# Mutating a minibinder against a short-chain dehydrogenase/reductase-like protein

A tryptophan, the largest of the side chains, sits in a loop of this target, on a surface that also offers methionines and charged groups. The target is SDR, a short-chain dehydrogenase/reductase-like protein from leotiomyceta, and the binder is a helical miniprotein of 67 residues.

Target sequence: MIETVLVVGATGNIGVAAVKAALRTKRHVLAVVRNQTSADKLFKHVGVREGITTVEADVRSETGLQEVVDKAKAGKLPAFQHVYSTVGTMDMTSPIQNLSTSAFREVMSIAVESNYFAYRATVPYLIDQAKEDSTWTLMTGAAGTSGWAGVTAVAQGALFSLANVACRENAKTNIRFNEVYLACRVDYDSVAEGKGVISSSKFADNYEQILSRPDIKGCRVSVLKPEDIEELKFEKKLA

Starting binder: MKFKERSDALEYLRKNPKKYKKKINSFFGLDDDADVTEDELEQMVDFMFAMESFMGEEELDIDKFLQ

The predicted pose of the binder on its target:
């Protein structure tokens, strides 16, 4: 049976890298997209359609990812045992007290709630499936560690804490939960021109290794510099 | 202001040196009135494009970052 990866946030530069990694490792992709326009963007950046099933869902909806799970259980979508979640946004308003309530809520909805809803919908499904070597990978950013990124940093900090909870709660489940902590610039292959910019194709190497290595469980996998893609830098989130 | 190409975004910032000066300097932790170097403009543009791509956008909307 071919394994399938659910990619949440599939059209962004990181999501495209996750799709490429899954395909390279002979896995099928179930890609969450907003609409057909987003699906077309995904296919353009990945460069192939083969091996990819798209599903339209609103990741910001509290039921959006649950509907995807329900369809997979019903056989209307491929069953999956891997999840890669990389939904985010940015608001750099500074000083942070100038941020409107609506802008604050927008960032929290997109960056925090969307990743949590994906987690909440999919984790019970993966546990009930009971497949060995099921994985859940959460993308986080180094913007949450320093103070220059405004409310973006607050949202990433919340995701650091979500990862702690997930690592603790999945220590004895069939799920290898990991956080990928990114401190490098990643961009689509077509625009990755500057020094220190990692292309989506190169960044795919990171997820390929996470998928293939059962020793990576309950970890923060850090990408602090491009060399960390070739030899992974990871450590347990909790002792 | 939206741009598909890095070079167009760079040229726009070069032609509008005072409009975004404070915000760019704030990003780099510099005084509001510091001169913005070419290297800083390039870094700012590369950062903004990378963040748009992270969010799934194919164009840079400078106003998301510099207003």
């Amino acid at each position: 049976m071919i394994e399938t990866v659910l990619v949440v946030g599939a059209t962004g530069n990181i999501g495209v890298a996750a799709v490429k990694a899954a395909l390279r490792t002979k896995r099928h992709v179930l890609a969450v997209v907003r609409n057909q326009t987003s699906a077309d963007k995904l296919f353009k950046h990945v460069g192939v359609r083969e091996g990819i099933t798209t599903v339209e869902a609103d990741v910001r909806s509290e039921t959006g990812l649950q509907e995807v799970v329900d369809k997979a259980k019903a056989g209307k979508l491929p069953a999956f045992q891997h999840v890669y979640s990389t939904v985010g946004t940015m608001d750099m308003t500074s000083p942070i007290q100038n941020l409107s309530t609506s802008a604050f809520r927008e960032v929290m909805s997109i960056a925090v709630e969307s990743n949590y809803f994906a987690y909440r919908a999919t984790v019970p499904y993966l546990i009930d499936q009971a497949k060995e070597d099921s994985t859940w990978t959460l993308m986080t950013g180094a913007a949450g560690t320093s103070g220059w990124a405004g409310v973006t940093a607050v949202a990433q900090g919340a995701l650091f804490s979500l990862a702690n909870v997930a690592c603790r709660e999945n220590a004895k489940t069939n799920i290898r939960f990991n956080e990928v902590y990114l401190a490098c610039r990643v961009d689509y292959d077509s625009v990755a021109e500057g020094k220190g910019v990692i292309s989506s194709s190169k960044f795919a190497d990171n997820y390929e290794q996470i998928l293939s290595r059962p020793d990576i469980k309950g970890c923060r996998v850090s990408v602090l510099k491009p060399e960390d893609i070739e030899e992974l830098k990871f450590e347990k989130k909790l002792a | 202001m939206k741009f598909k190409e890095r070079s167009d975004a760079l040229e726009y910032l070069r032609k509008n040196p005072k409009k975004y000066k404070k915000k760019i300097n704030s990003f780099f932790g510099l005084d509001d009135d510091a001169d913005v170097t070419e290297d800083e403009l390039e870094q700012m543009v590369d950062f903004m494009f990378a963040m748009e791509s992270f969010m799934g956008e194919e164009e840079l909307d400078i106003d998301k970052f510099l207003q």

All structures and binding effects here are computed by a model, and none is measured. Each design mutates the running best, initially the starting binder, which the model cannot place reliably on the target.

## E58->D

The first design, E58->D, ranks worse than the start. This binder loop residue keeps its negative charge but loses one carbon of reach. Neither version docks reliably, so contacts cannot explain the drop.

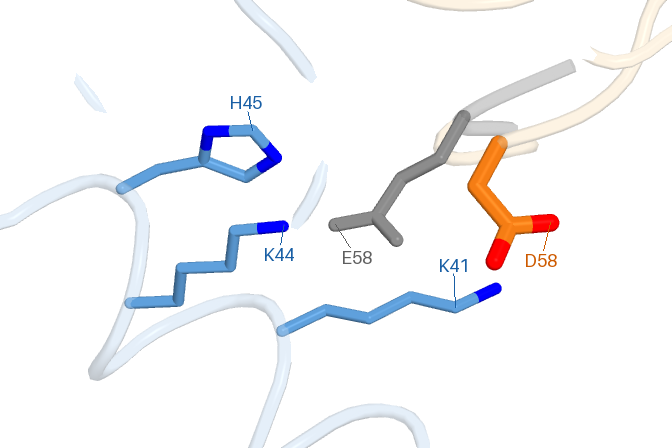
E58->D near target K41, K44 and H45, with the old side chain gray, the new one orange and target residues blue. Here and below, any dashes link polar atoms that lie close in one sampled model; a bond that most other predictions lack is treated as absent in the text.

## K23->F and F54->K

Together, K23->F and F54->K are predicted to be deleterious. Binder helix 2 trades a charge for an aromatic ring, and helix 3 does the reverse. Placement stays uncertain, and the two effects cannot be separated.

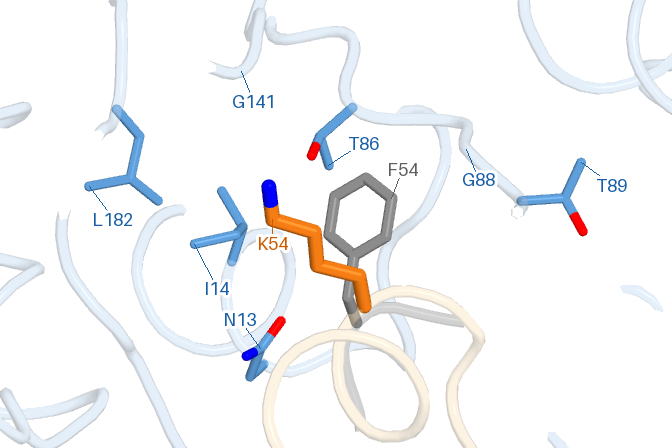
F54->K with target N13, I14, T86 and G88.

## Q43->D, A50->R and S53->I

The predicted effect of Q43->D, A50->R and S53->I is negative. Binder helix 3 gains two charges and a branched hydrophobic group, but no dependable binding mode emerges.

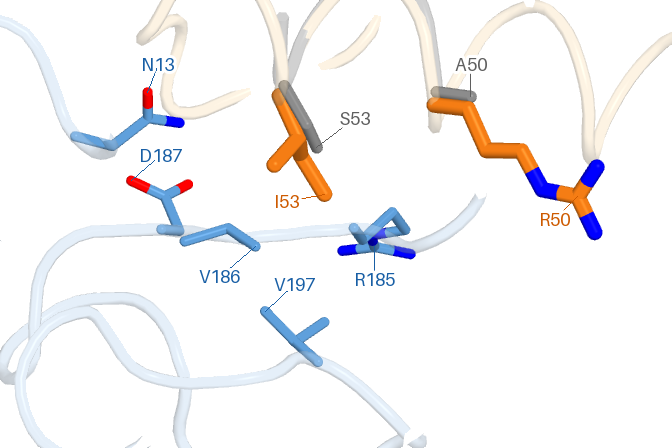
S53->I and A50->R, superposed near target N13, R185 and D187.

## M55->S

With M55->S, the design ranks worse. A small hydroxyl replaces a long nonpolar chain on binder helix 3. Lost hydrophobic surface may be the cost, though there are no trustworthy contacts to confirm it.

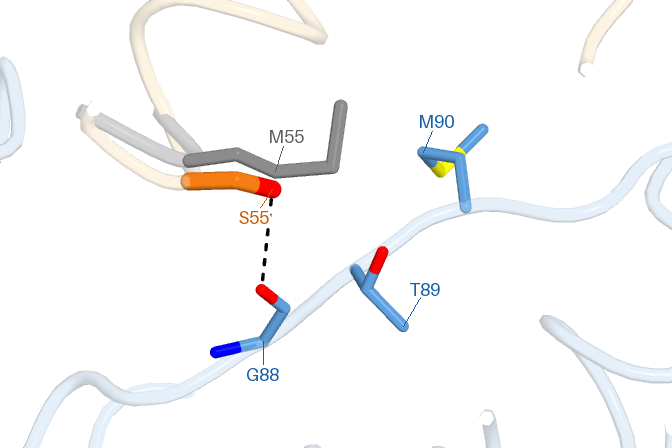
M55->S beside target G88, T89 and M90.

## K23->R, F27->Y and F54->E

Combining K23->R, F27->Y and F54->E is predicted to be deleterious. The two mutations in binder helix 2 are conservative, while the third turns a ring into an acid. With the complex still uncertain, none can be singled out.

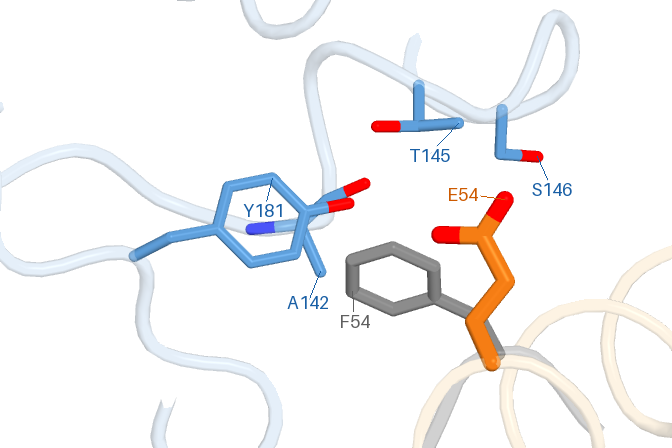
F54->E, superposed near target A142, T145, S146 and Y181.

## F47->V

F47->V has a negative predicted effect. Valine offers less packing surface than phenylalanine and suits a helix less well, but no reliable structure tests either explanation. The start remains the running best.

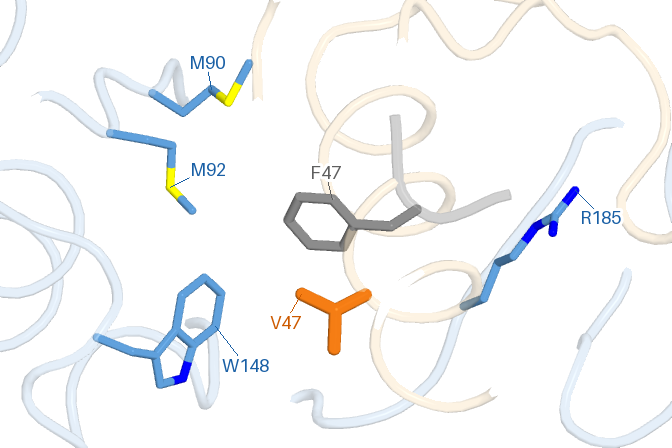
F47->V among target M90, M92, W148 and R185.

## R6->D

The R6->D design ranks far better and becomes the running best. The binder now has a well-defined placement, with D6 on helix 1 forming salt bridges to target R185 and K195. The original arginine would probably be repelled by this positive pair, so reversing one charge plausibly lets the whole interface settle.

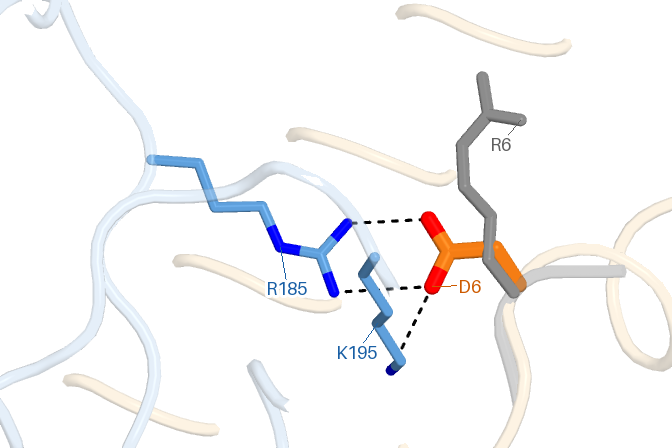
R6->D, superposed near target R185 and K195.

## S26->Q

S26->Q is predicted to be neutral and is not kept. Binder S26, on helix 2, hydrogen-bonds with target S94, which glutamine only grazes. Elsewhere, binder E58 gains a hydrogen bond to target H45, perhaps offsetting the loss.

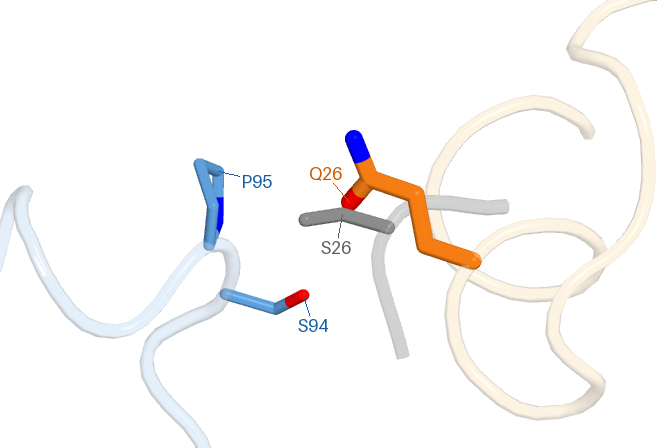
S26->Q next to target S94 and P95.

## Q43->N and S53->W

Pairing Q43->N with S53->W ranks far worse. Binder Q43 has no lasting target contact, whereas S53 nestles against target N13 and D187 and hydrogen-bonds to the backbones of N13 and Y188. The mutant loses its defined placement. Crowding by tryptophan is the likelier cause, although it is not tested alone.

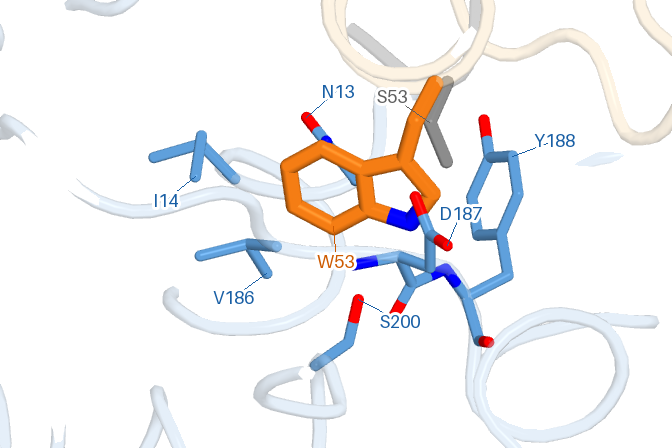
S53->W, superposed near target N13, D187 and Y188.

## K4->Q, F49->Y and M51->D

For K4->Q, F49->Y and M51->D, the predicted effect is strongly negative. In the running best, the backbone of binder K4 bonds to target K195, F49 lies against target R185, and M51 against target M90. The mutant no longer docks reliably. Putting aspartate's charge into a nonpolar contact is one plausible reason.

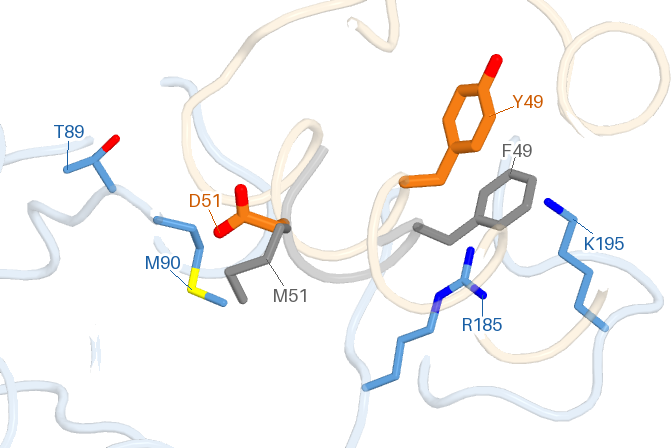
M51->D and F49->Y with target T89, M90, R185 and K195.

## K4->D, D6->Y and F49->E

The design with K4->D, D6->Y and F49->E ranks far worse. It removes both the aspartate bridging target R185 and K195 and the ring resting on R185, and its placement becomes uncertain. New acids at binder positions 4 and 49 do not rescue it, suggesting that the location of a charge matters.

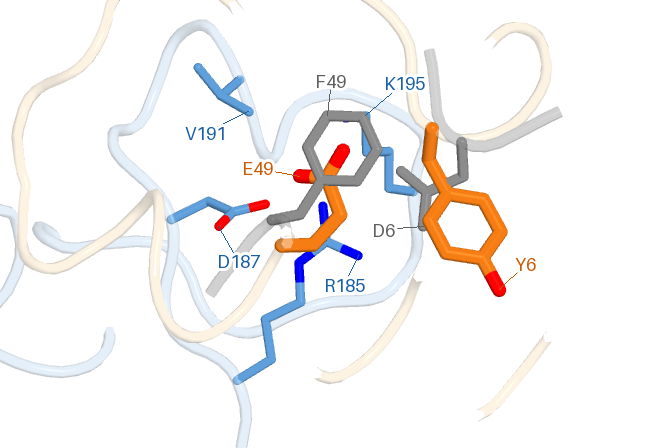
D6->Y and F49->E, superposed near target R185, D187 and K195.

## D6->N, F54->L and F65->Y

D6->N, F54->L and F65->Y are jointly predicted to be deleterious. Neutral asparagine keeps a hydrogen bond to target R185 but loses the salt bridges. Binder F54 touches target I14, V87, G88 and M139, of which the smaller leucine retains I14 and G88. Binder Y65 meets target M90 as phenylalanine does. Weaker charge pairing and reduced packing may both contribute.

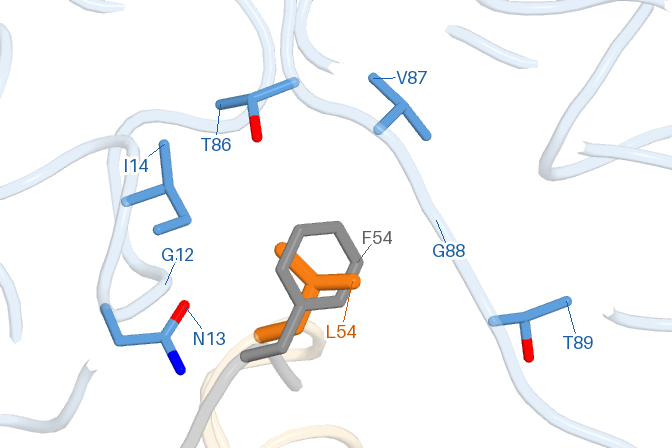
F54->L among target N13, I14, V87 and G88.

## D6->G, Q43->F and M51->V

The predicted effect of D6->G, Q43->F and M51->V is strongly negative. Glycine cannot form the salt bridges, valine shortens the side chain that meets target M90, and binder Q43 has no stable contact to lose. The binding mode becomes uncertain, but this design alone cannot show which mutation is responsible.

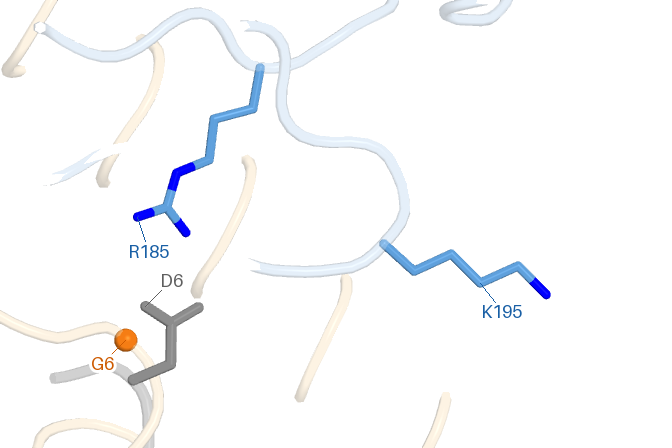
D6->G beside target R185 and K195.

## D6->G

On its own, D6->G ranks far worse. The salt bridges to target R185 and K195 disappear along with the defined placement, so this mutation could suffice to explain the previous result. Glycine may also loosen helix 1, but every design that replaces D6 ranks lower, which points to the charge.

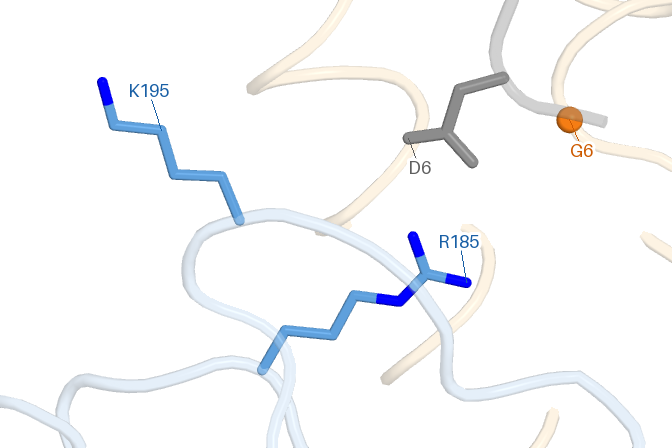
The single mutation D6->G with target R185 and K195.

## S26->N and S53->Q

With S26->N and S53->Q, the design ranks worse. Binder N26 touches target S94 without serine's hydrogen bonds. Binder Q53 keeps the bonds to target N13 and Y188 and adds packing against Y188 and V191, while binder D46 loses its packing on target R185. The longer side chain may displace helix 3 a little, so extra local contact need not help.

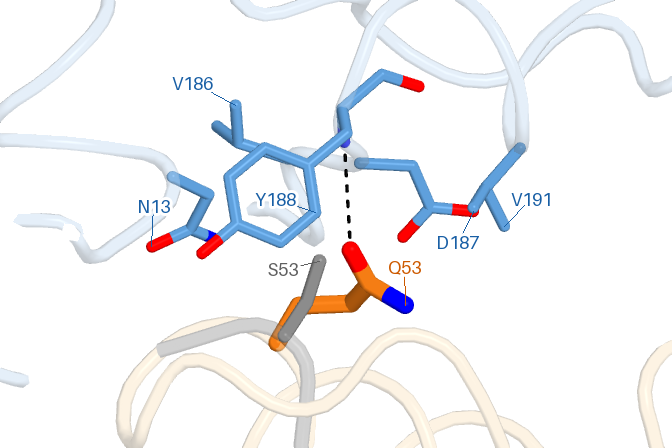
S53->Q with target N13, D187, Y188 and V191.

## S26->L, Q43->L and S53->Y

The set S26->L, Q43->L and S53->Y is predicted to be strongly deleterious. Binder L26 gives up the hydrogen bonds to target S94, and L43 finds no lasting partner. Binder Y53 spreads onto target Y188 and V191 but loses serine's bond to the Y188 backbone, and binder K4 loses its bond to target K195. The pattern suggests little room at position 53, though no design isolates it.

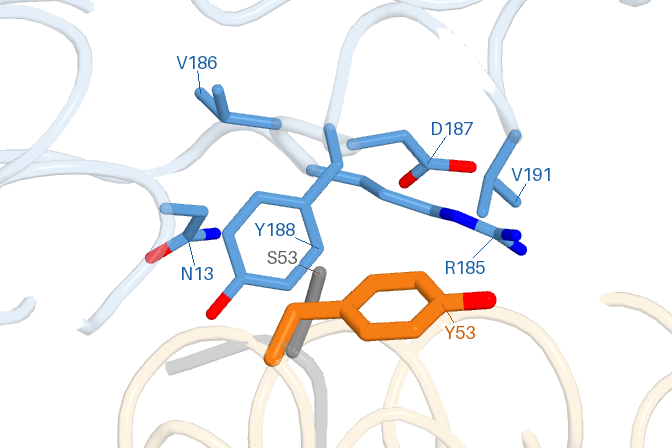
S53->Y with target N13, D187, Y188 and V191.

## F27->Y and A50->G

F27->Y with A50->G is predicted to be beneficial, and both join D6 in the running best. Binder Y27 keeps contact with target M92 but here loses W148. Where binder A50 presses on target R185, glycine only brushes N13, R185 and V186.

The gains lie elsewhere: binder S53 adds a hydrogen bond to the target V186 backbone and packs against Y188, and binder E58 bonds to target H45. Removing a methyl group may let helix 3 sit closer, but the credit belongs to the pair.

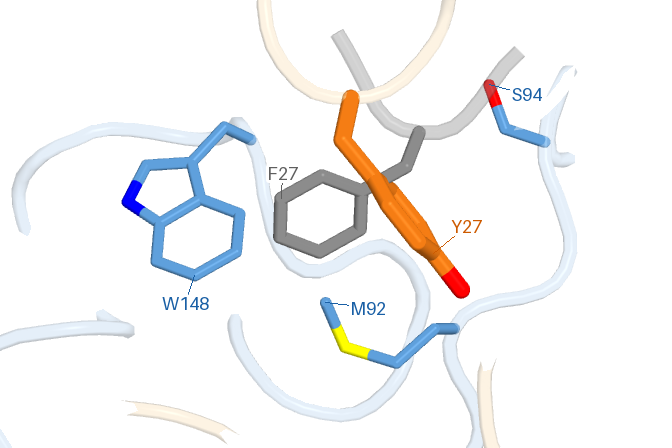
F27->Y near target M92, S94 and W148.

## K23->R, M51->F and Q67->R

The design carrying K23->R, M51->F and Q67->R ranks better, and all three are kept. Binder K23 has no lasting contact, whereas arginine hydrogen-bonds to the backbones of target M92 and W148 and lies against the tryptophan. Binder F51 extends methionine's contact with target M90 to M92 and T152. Position 67 stays unengaged, while binder M44 gains contact with target W148.

Positions 23 and 51 are the likely contributors, in unknown shares. K23->R and F27->Y also appear in an earlier, lower-ranked design with F54->E and without D6, so a group's result does not settle the value of each member.

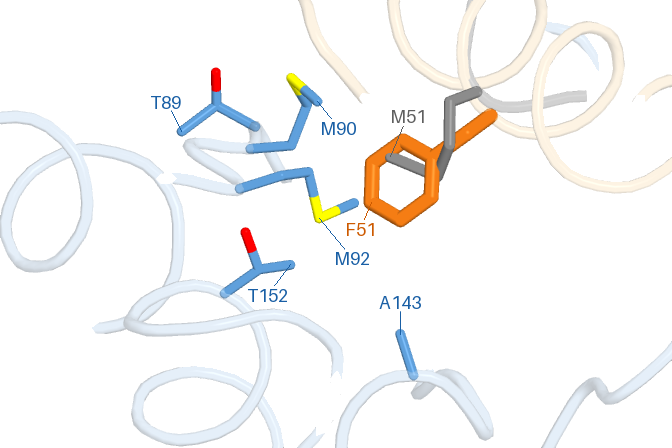
M51->F among target M90, M92, A143 and T152.

## The resulting binder

This last design is the overall best. It carries R6->D, K23->R, F27->Y, A50->G, M51->F and Q67->R, ranks far better than the start, and has a confidently predicted interface.

Final sequence: MKFKEDSDALEYLRKNPKKYKKRINSYFGLDDDADVTEDELEQMVDFMFGFESFMGEEELDIDKFLR

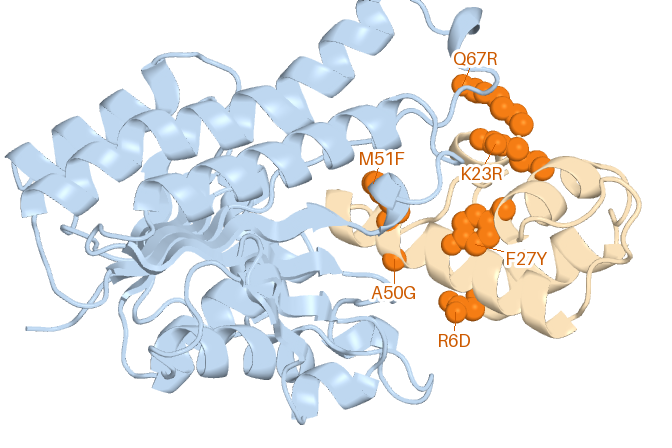
The final complex, with the target pale blue, the binder pale orange and side chains that differ from the start as orange spheres.

## What this target wants from a binder

Most clearly, the predictions favor aspartate at binder position 6, facing target R185 and K195. Binder D46 adds another salt bridge to R185, and binder F49 packs against the same arginine.

Around target M90, M92 and W148, they favor large nonpolar and aromatic side chains. Binder M44, F47, F51, M55, F65 and L66 cover this patch, along with Y27, which meets target W148 in the final model. Binder R23 supplies hydrogen bonds to the target backbone there.

Near target N13 and V186 to Y188, small residues appear to fit best: glycine at binder position 50 and a hydrogen-bonding serine at 53. Next to them, binder F54 sets its ring against target T86, G88 and M139, and binder E58 pairs with target K44 and H45.

The predictions argue against a neutral or positive residue at binder position 6. Less firmly, because the evidence comes from combined mutations, they also discourage bulk at 53, an acid or a short side chain at 51, and replacing the phenylalanines at 49 and 54.